Designing a minibinder for a fish toxin-like protein

The target is a snake toxin/toxin-like domain-containing protein from Cyprinodontiformes, and the sequence here may be one domain of it. Its site spans aromatic strand residues, a short helix and several loops. The binder is an 89-residue minibinder. All structures and binding effects here come from computed models, and none is measured.

Target: MRTVILAVLVFLLISQNEALRCYCGGKRRCSSSIETCVGSDSVCISASFYGVPNPFYFKGCYRERDCRTVNYPGISSASCCHSDLCNR

Starting binder: QPFDFGKKIREFYDEETDKSYAAYITEKGNILIYEYEDDSVYISKDDEIYSFESSPDGEEPKYEKFNPSPAVQKIFDELRKEYEEYLSQ

Here is the predicted structure of the unmutated complex.
């Protein structure tokens, strides 16, 4: 009984921590200020387009491989991170 | 004649879609086009154009291949050619 209960509790804890969560905001369609990422290659992004005519930012789940393509000196800067709610 | 990298170097209007754009270029030759009406951003990479799209909640955000209008494609092609000429000087 104890061993099965402990195993179930450990399994539930592991399952609860599998998906990355990110702050969602800015120029992004957010249904909540926190979104749960779908893909295993997800990261949290915080990006600012400060050099365009109407500056904006966005935060949310993002593909890790796309992070390096959002930094354009004079136009935009972005940072990506791999831990829960790291893109504040 | 040299590009003003990181700053707006073109503005243009697309009659087919009724949208206005500003174009930018980086020192590495990446071309970025900003769309005024929706604050959308498109970037050239190699011979393809991509957009930075927001995603619905719970979906993976994307840097998606984008098929631009003829007017937008023309500006990407012109700026790429001008950049290649700049490099050859």

Each variant is made from the best design so far, the incumbent, and compared with it.

Problem: Is the D57M variant predicted to bind better than the incumbent, worse, or the same?

Solution: About the same. The binder's loop aspartate hydrogen-bonds to target S31 but lies near the like charge of E35. Methionine gives up both, only grazing target R29 and E35, so loss and relief may cancel. D57 stays.

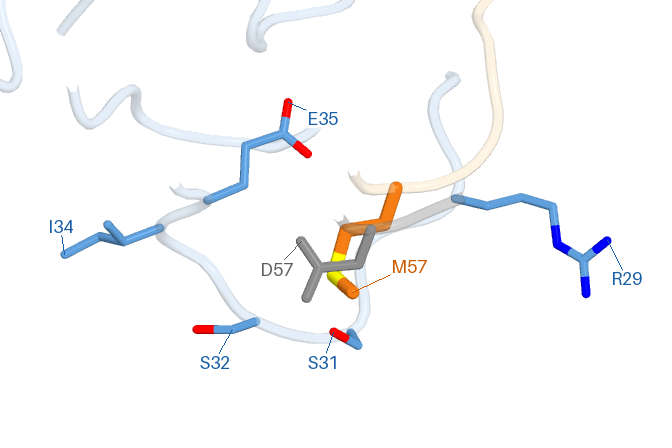
D57M, with the old side chain gray, the new one orange, and target residues including R29, S31 and E35 blue. Throughout, dashed lines are the polar contacts of just the one model drawn; the description keeps to bonds found in a majority of the models.

Problem: True or false: L32F strengthens predicted binding.

Solution: False; it gets weaker. Leucine on the binder's third strand rests against target Y72 and I75. Phenylalanine also reaches target F49 and V52, but its bulk may fit less comfortably. L32 stays.

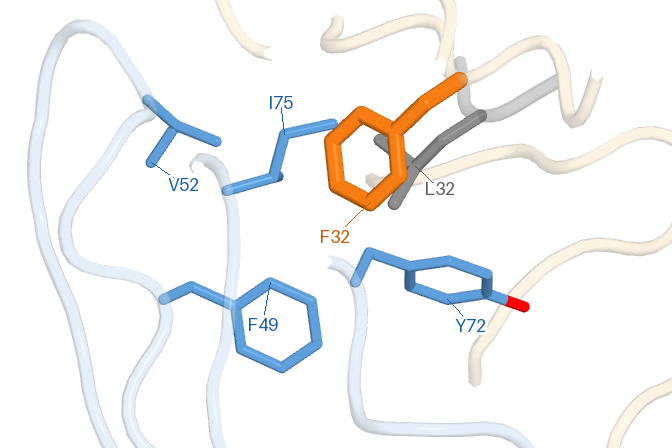
L32F beside target F49, V52, Y72 and I75.

Problem: Is V41S expected to bind worse than the incumbent?

Solution: Yes, far worse. Valine on the binder's fourth strand meets target F49 and F56. With serine, the binder cannot be placed reliably; a small polar group probably serves those rings poorly.

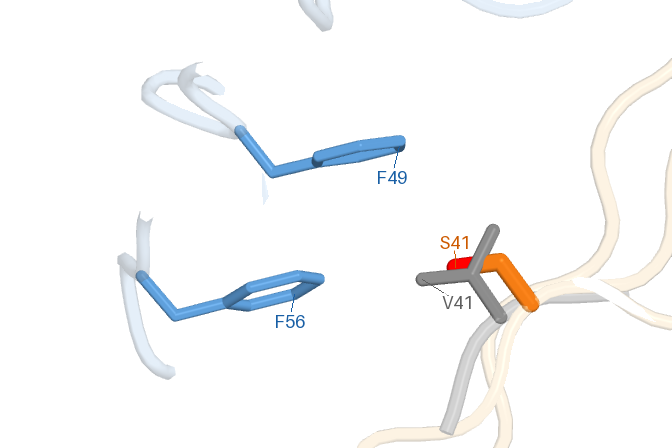
V41S beside target F49 and F56.

Problem: Is V41R+S54F positive, negative or null for predicted affinity?

Solution: Strongly negative, most likely. Binder V41 touches target F49 and F56, while binder S54 just brushes target R29. The variant yields no dependable arrangement. Charge against an aromatic patch is a plausible cause, but neither mutation is tested alone.

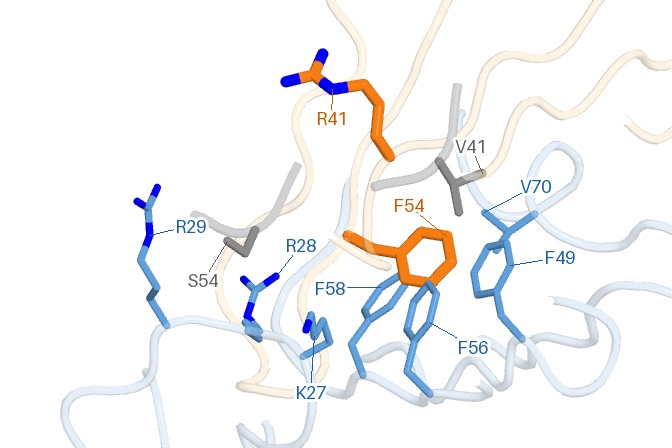
V41R+S54F laid onto the earlier design's pose, near target R29, F49, F56 and F58.

Problem: Does Y24R make this a weaker binder in the model?

Solution: Yes, much weaker. Tyrosine on the binder's second strand hydrogen-bonds to the backbone of target G51 and leans on I75. Arginine leaves the binding geometry uncertain, perhaps because it cannot fill both roles.

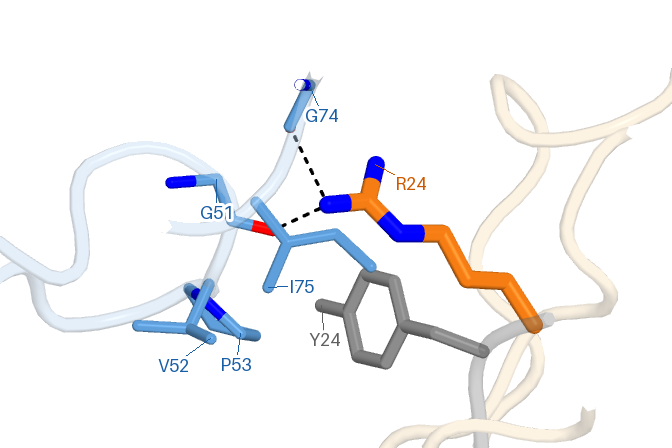
Y24R beside target G51, V52, P53 and I75.

Problem: Should we expect D39N to bind better, worse, or the same?

Solution: Better, by prediction. Aspartate on the binder's fourth strand forms a salt bridge with target K27 and a hydrogen bond with N54. Asparagine trades these for backbone-mediated hydrogen bonds with both and contact with target F56. A neutral amide may suit this aromatic edge better. D39N joins the incumbent.

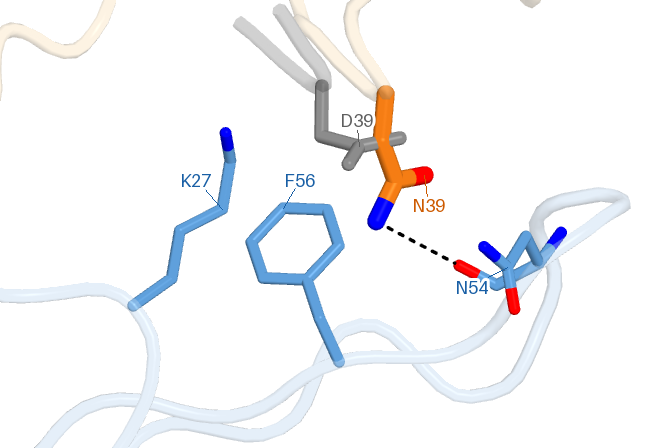
D39N beside target K27, N54 and F56.

Problem: True or false: Y63L strengthens modelled binding.

Solution: False; it is essentially unchanged. Tyrosine on the binder's sixth strand touches and hydrogen-bonds to target T69. Leucine lies against target D66 and T69, where packing may offset the lost bonds. The incumbent stands.

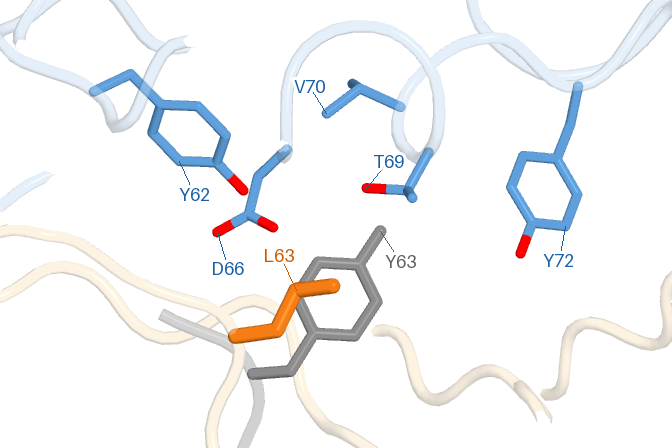
Y63L beside target D66, T69 and V70.

Problem: Is N39L+D57I predicted to bind worse than the incumbent?

Solution: Yes, worse. Binder L39 keeps a backbone hydrogen bond with target K27 and touches N54, but loses the bond to N54 and contact with F56. Binder I57 touches target S31 without aspartate's hydrogen bonds. Either loss could matter.

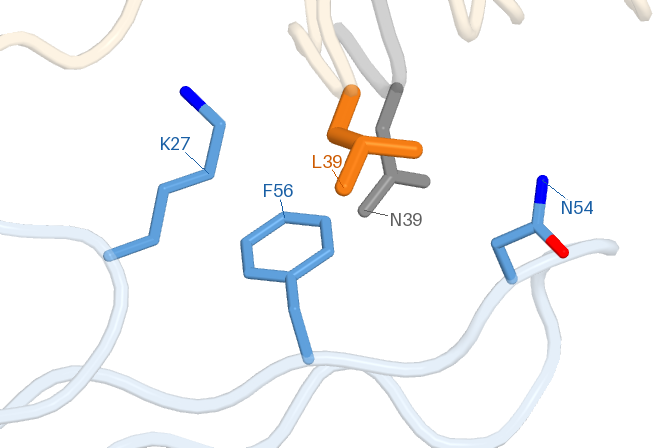
N39L beside target K27, N54 and F56.

Problem: How does E60Y rate for computed affinity: positive, negative or null?

Solution: Null, most likely. In this binder loop, tyrosine preserves the hydrogen bond to target S42 and contact with R63, removes a like charge near D41, and reaches V38 and Y62. The contacts do not explain why nothing is gained. E60 stays.

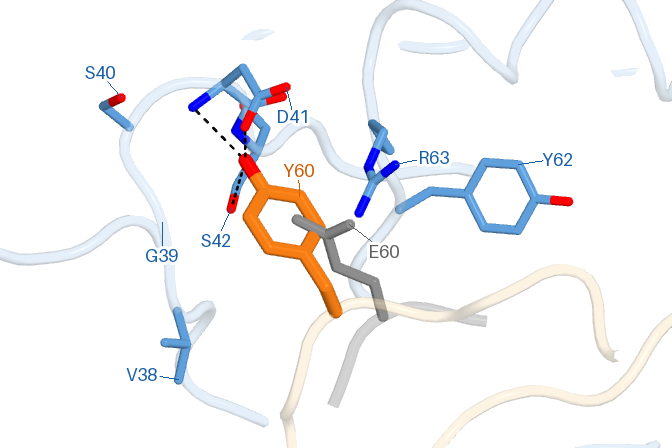
E60Y beside target V38, D41, S42, Y62 and R63.

Problem: Does L32W weaken predicted binding?

Solution: Yes, greatly. Leucine fits against target Y72 and I75, whereas tryptophan gives no trustworthy complex. Together with L32F, this suggests limited room: the larger the ring system, the poorer the result.

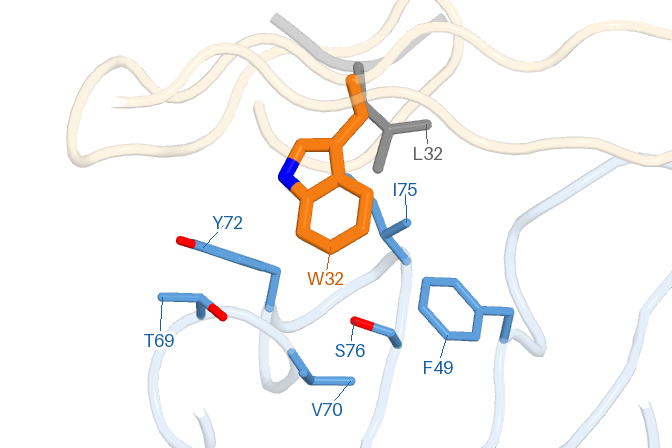
L32W beside target F49, Y72 and I75.

Problem: Is P61G better, worse, or the same for modelled binding?

Solution: About the same. Proline on the binder's sixth strand contacts target R28, C61 and Y62; glycine only skims target R63. Binder E60 and Y63 also lose contacts, though E60 escapes the like charge of target D41, which may compensate. The incumbent stands.

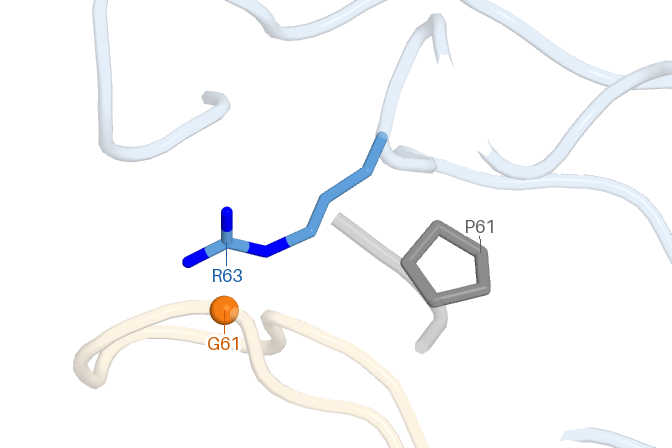
P61G near target R63, with the old binder laid onto the new pose.

Problem: True or false: Y36E+D57G improves computed binding.

Solution: False; it gets far weaker. Binder position 36 still touches target P53, but with a charged chain replacing a ring. Binder G57 loses contact with target C30 and S31. Elsewhere, the binder gains packing on target V52, P53 and F58, while its P61 leaves target R28 and C61. The interface seems to shift, and the blame cannot be divided.

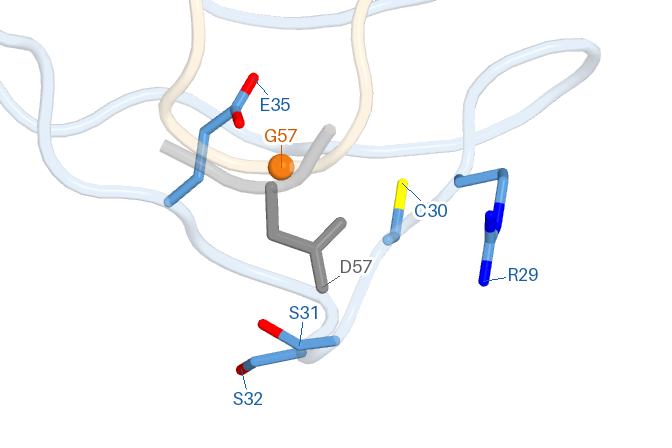
D57G beside target C30, S31 and E35.

Problem: Is N39V expected to bind worse than the incumbent?

Solution: Yes, far worse. Asparagine hydrogen-bonds with target K27 and N54 and touches F56; valine produces no credible placement. Its branched, nonpolar side chain may disturb a junction suited to an amide.

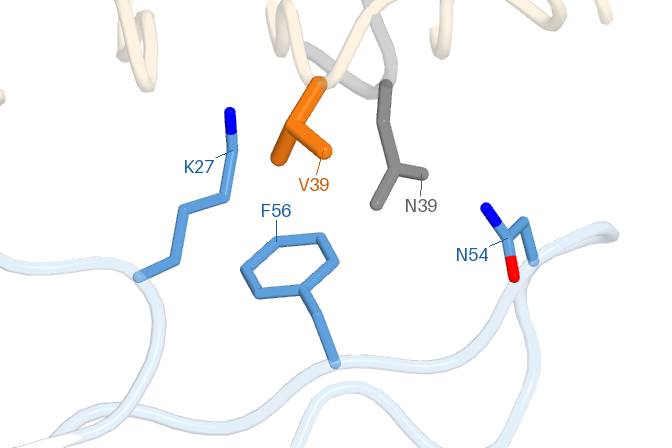
N39V laid onto the earlier design's pose, beside target K27, N54 and F56.

Problem: Would you rate F52I+Y63L positive, negative or null for predicted affinity?

Solution: Positive, most likely. On the binder's fifth strand, F52 touches only target F49, while isoleucine also reaches F58 and V70. Binder L63 trades tyrosine's bonds to target T69 for a backbone hydrogen bond with D66, and rests against both. Since Y63L alone changes little, F52I appears to matter, by itself or in partnership. Both mutations join the incumbent.

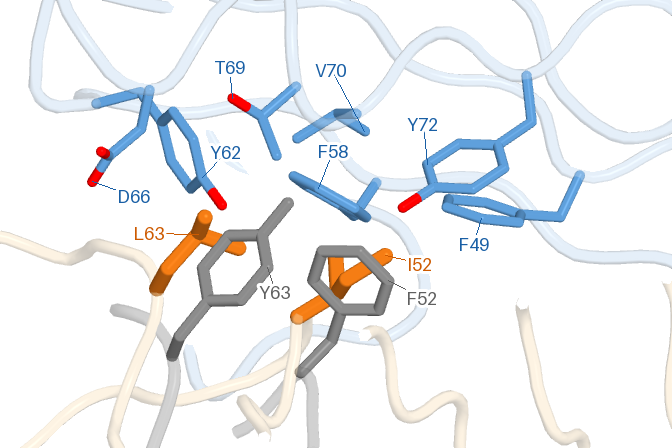
F52I+Y63L beside target F49, F58, D66, T69 and V70.

Problem: Does P61G make this incumbent a weaker binder?

Solution: No, a far stronger one, by prediction. Proline here touches target R28 and Y62 and pairs backbone to backbone with R63. Glycine keeps that pairing and adds another with target C61, plausibly because it has the backbone NH that proline lacks. Binder S54 gains contacts with target R28 and F58, and binder S55 with R28, although binder N39 loses its packing on target K27 and its bond to N54. The same mutation is neutral before F52I+Y63L, so its benefit seems to depend on context. P61G is carried forward.

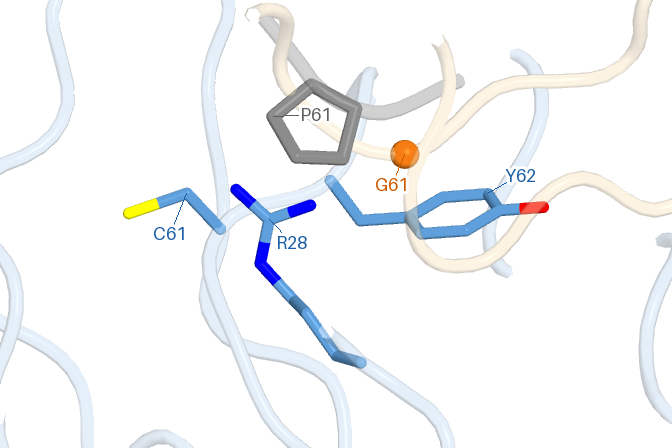
P61G beside target R28, C61 and Y62.

Problem: Is G61I predicted to bind better, worse, or the same?

Solution: Worse. Isoleucine lies against target R28, F58 and Y62 but loses glycine's backbone pairing, and binder S54 and S55 lose their new contacts. Binder N39 recovers its former contacts and binder K45 forms a salt bridge with target D66, apparently without making up the difference. G61 stays.

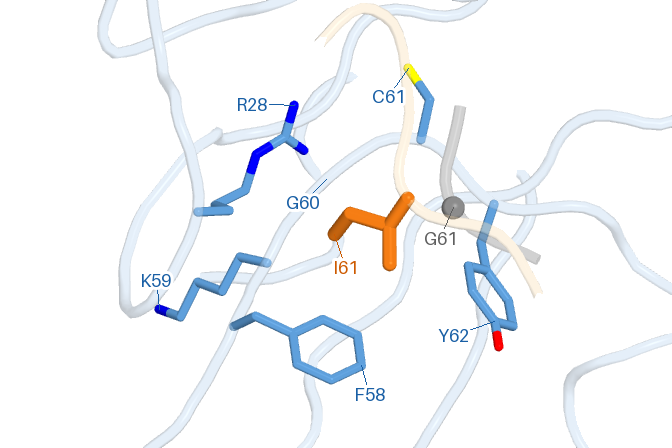
G61I beside target R28, F58, C61 and Y62.

The best design overall is D39N+F52I+P61G+Y63L. It is predicted to bind far better than the start, and its interface is modelled with confidence.

Final binder: QPFDFGKKIREFYDEETDKSYAAYITEKGNILIYEYEDNSVYISKDDEIYSIESSPDGEEGKLEKFNPSPAVQKIFDELRKEYEEYLSQ

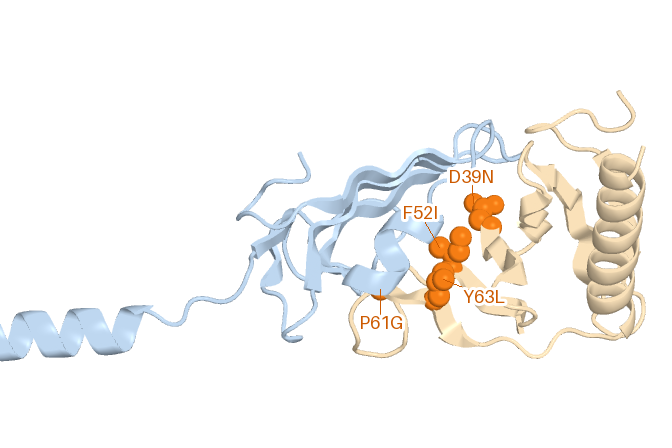
The final complex, with the target pale blue, the binder pale orange and the side chains that differ from the start as orange spheres.

What, then, does this target want? The predictions favor a closely fitted hydrophobic center: binder V41 against target F49 and F56, binder L32 against target Y72 and I75, and binder I52 against target F49, F58 and V70. Around it, they favor tyrosine at binder position 24 to reach the backbone of target G51, and a neutral amide at binder position 39. With I52 and L63 in place, they favor glycine at binder position 61, pairing with the backbone of target C61 and R63.

They disfavor large rings at binder position 32, serine and possibly other polar residues at 41, arginine at 24, valine at 39 and isoleucine at 61. The single mutations tried at binder loop positions 57 and 60 make little predicted difference, and extra side-chain contacts alone are no assurance of a better design.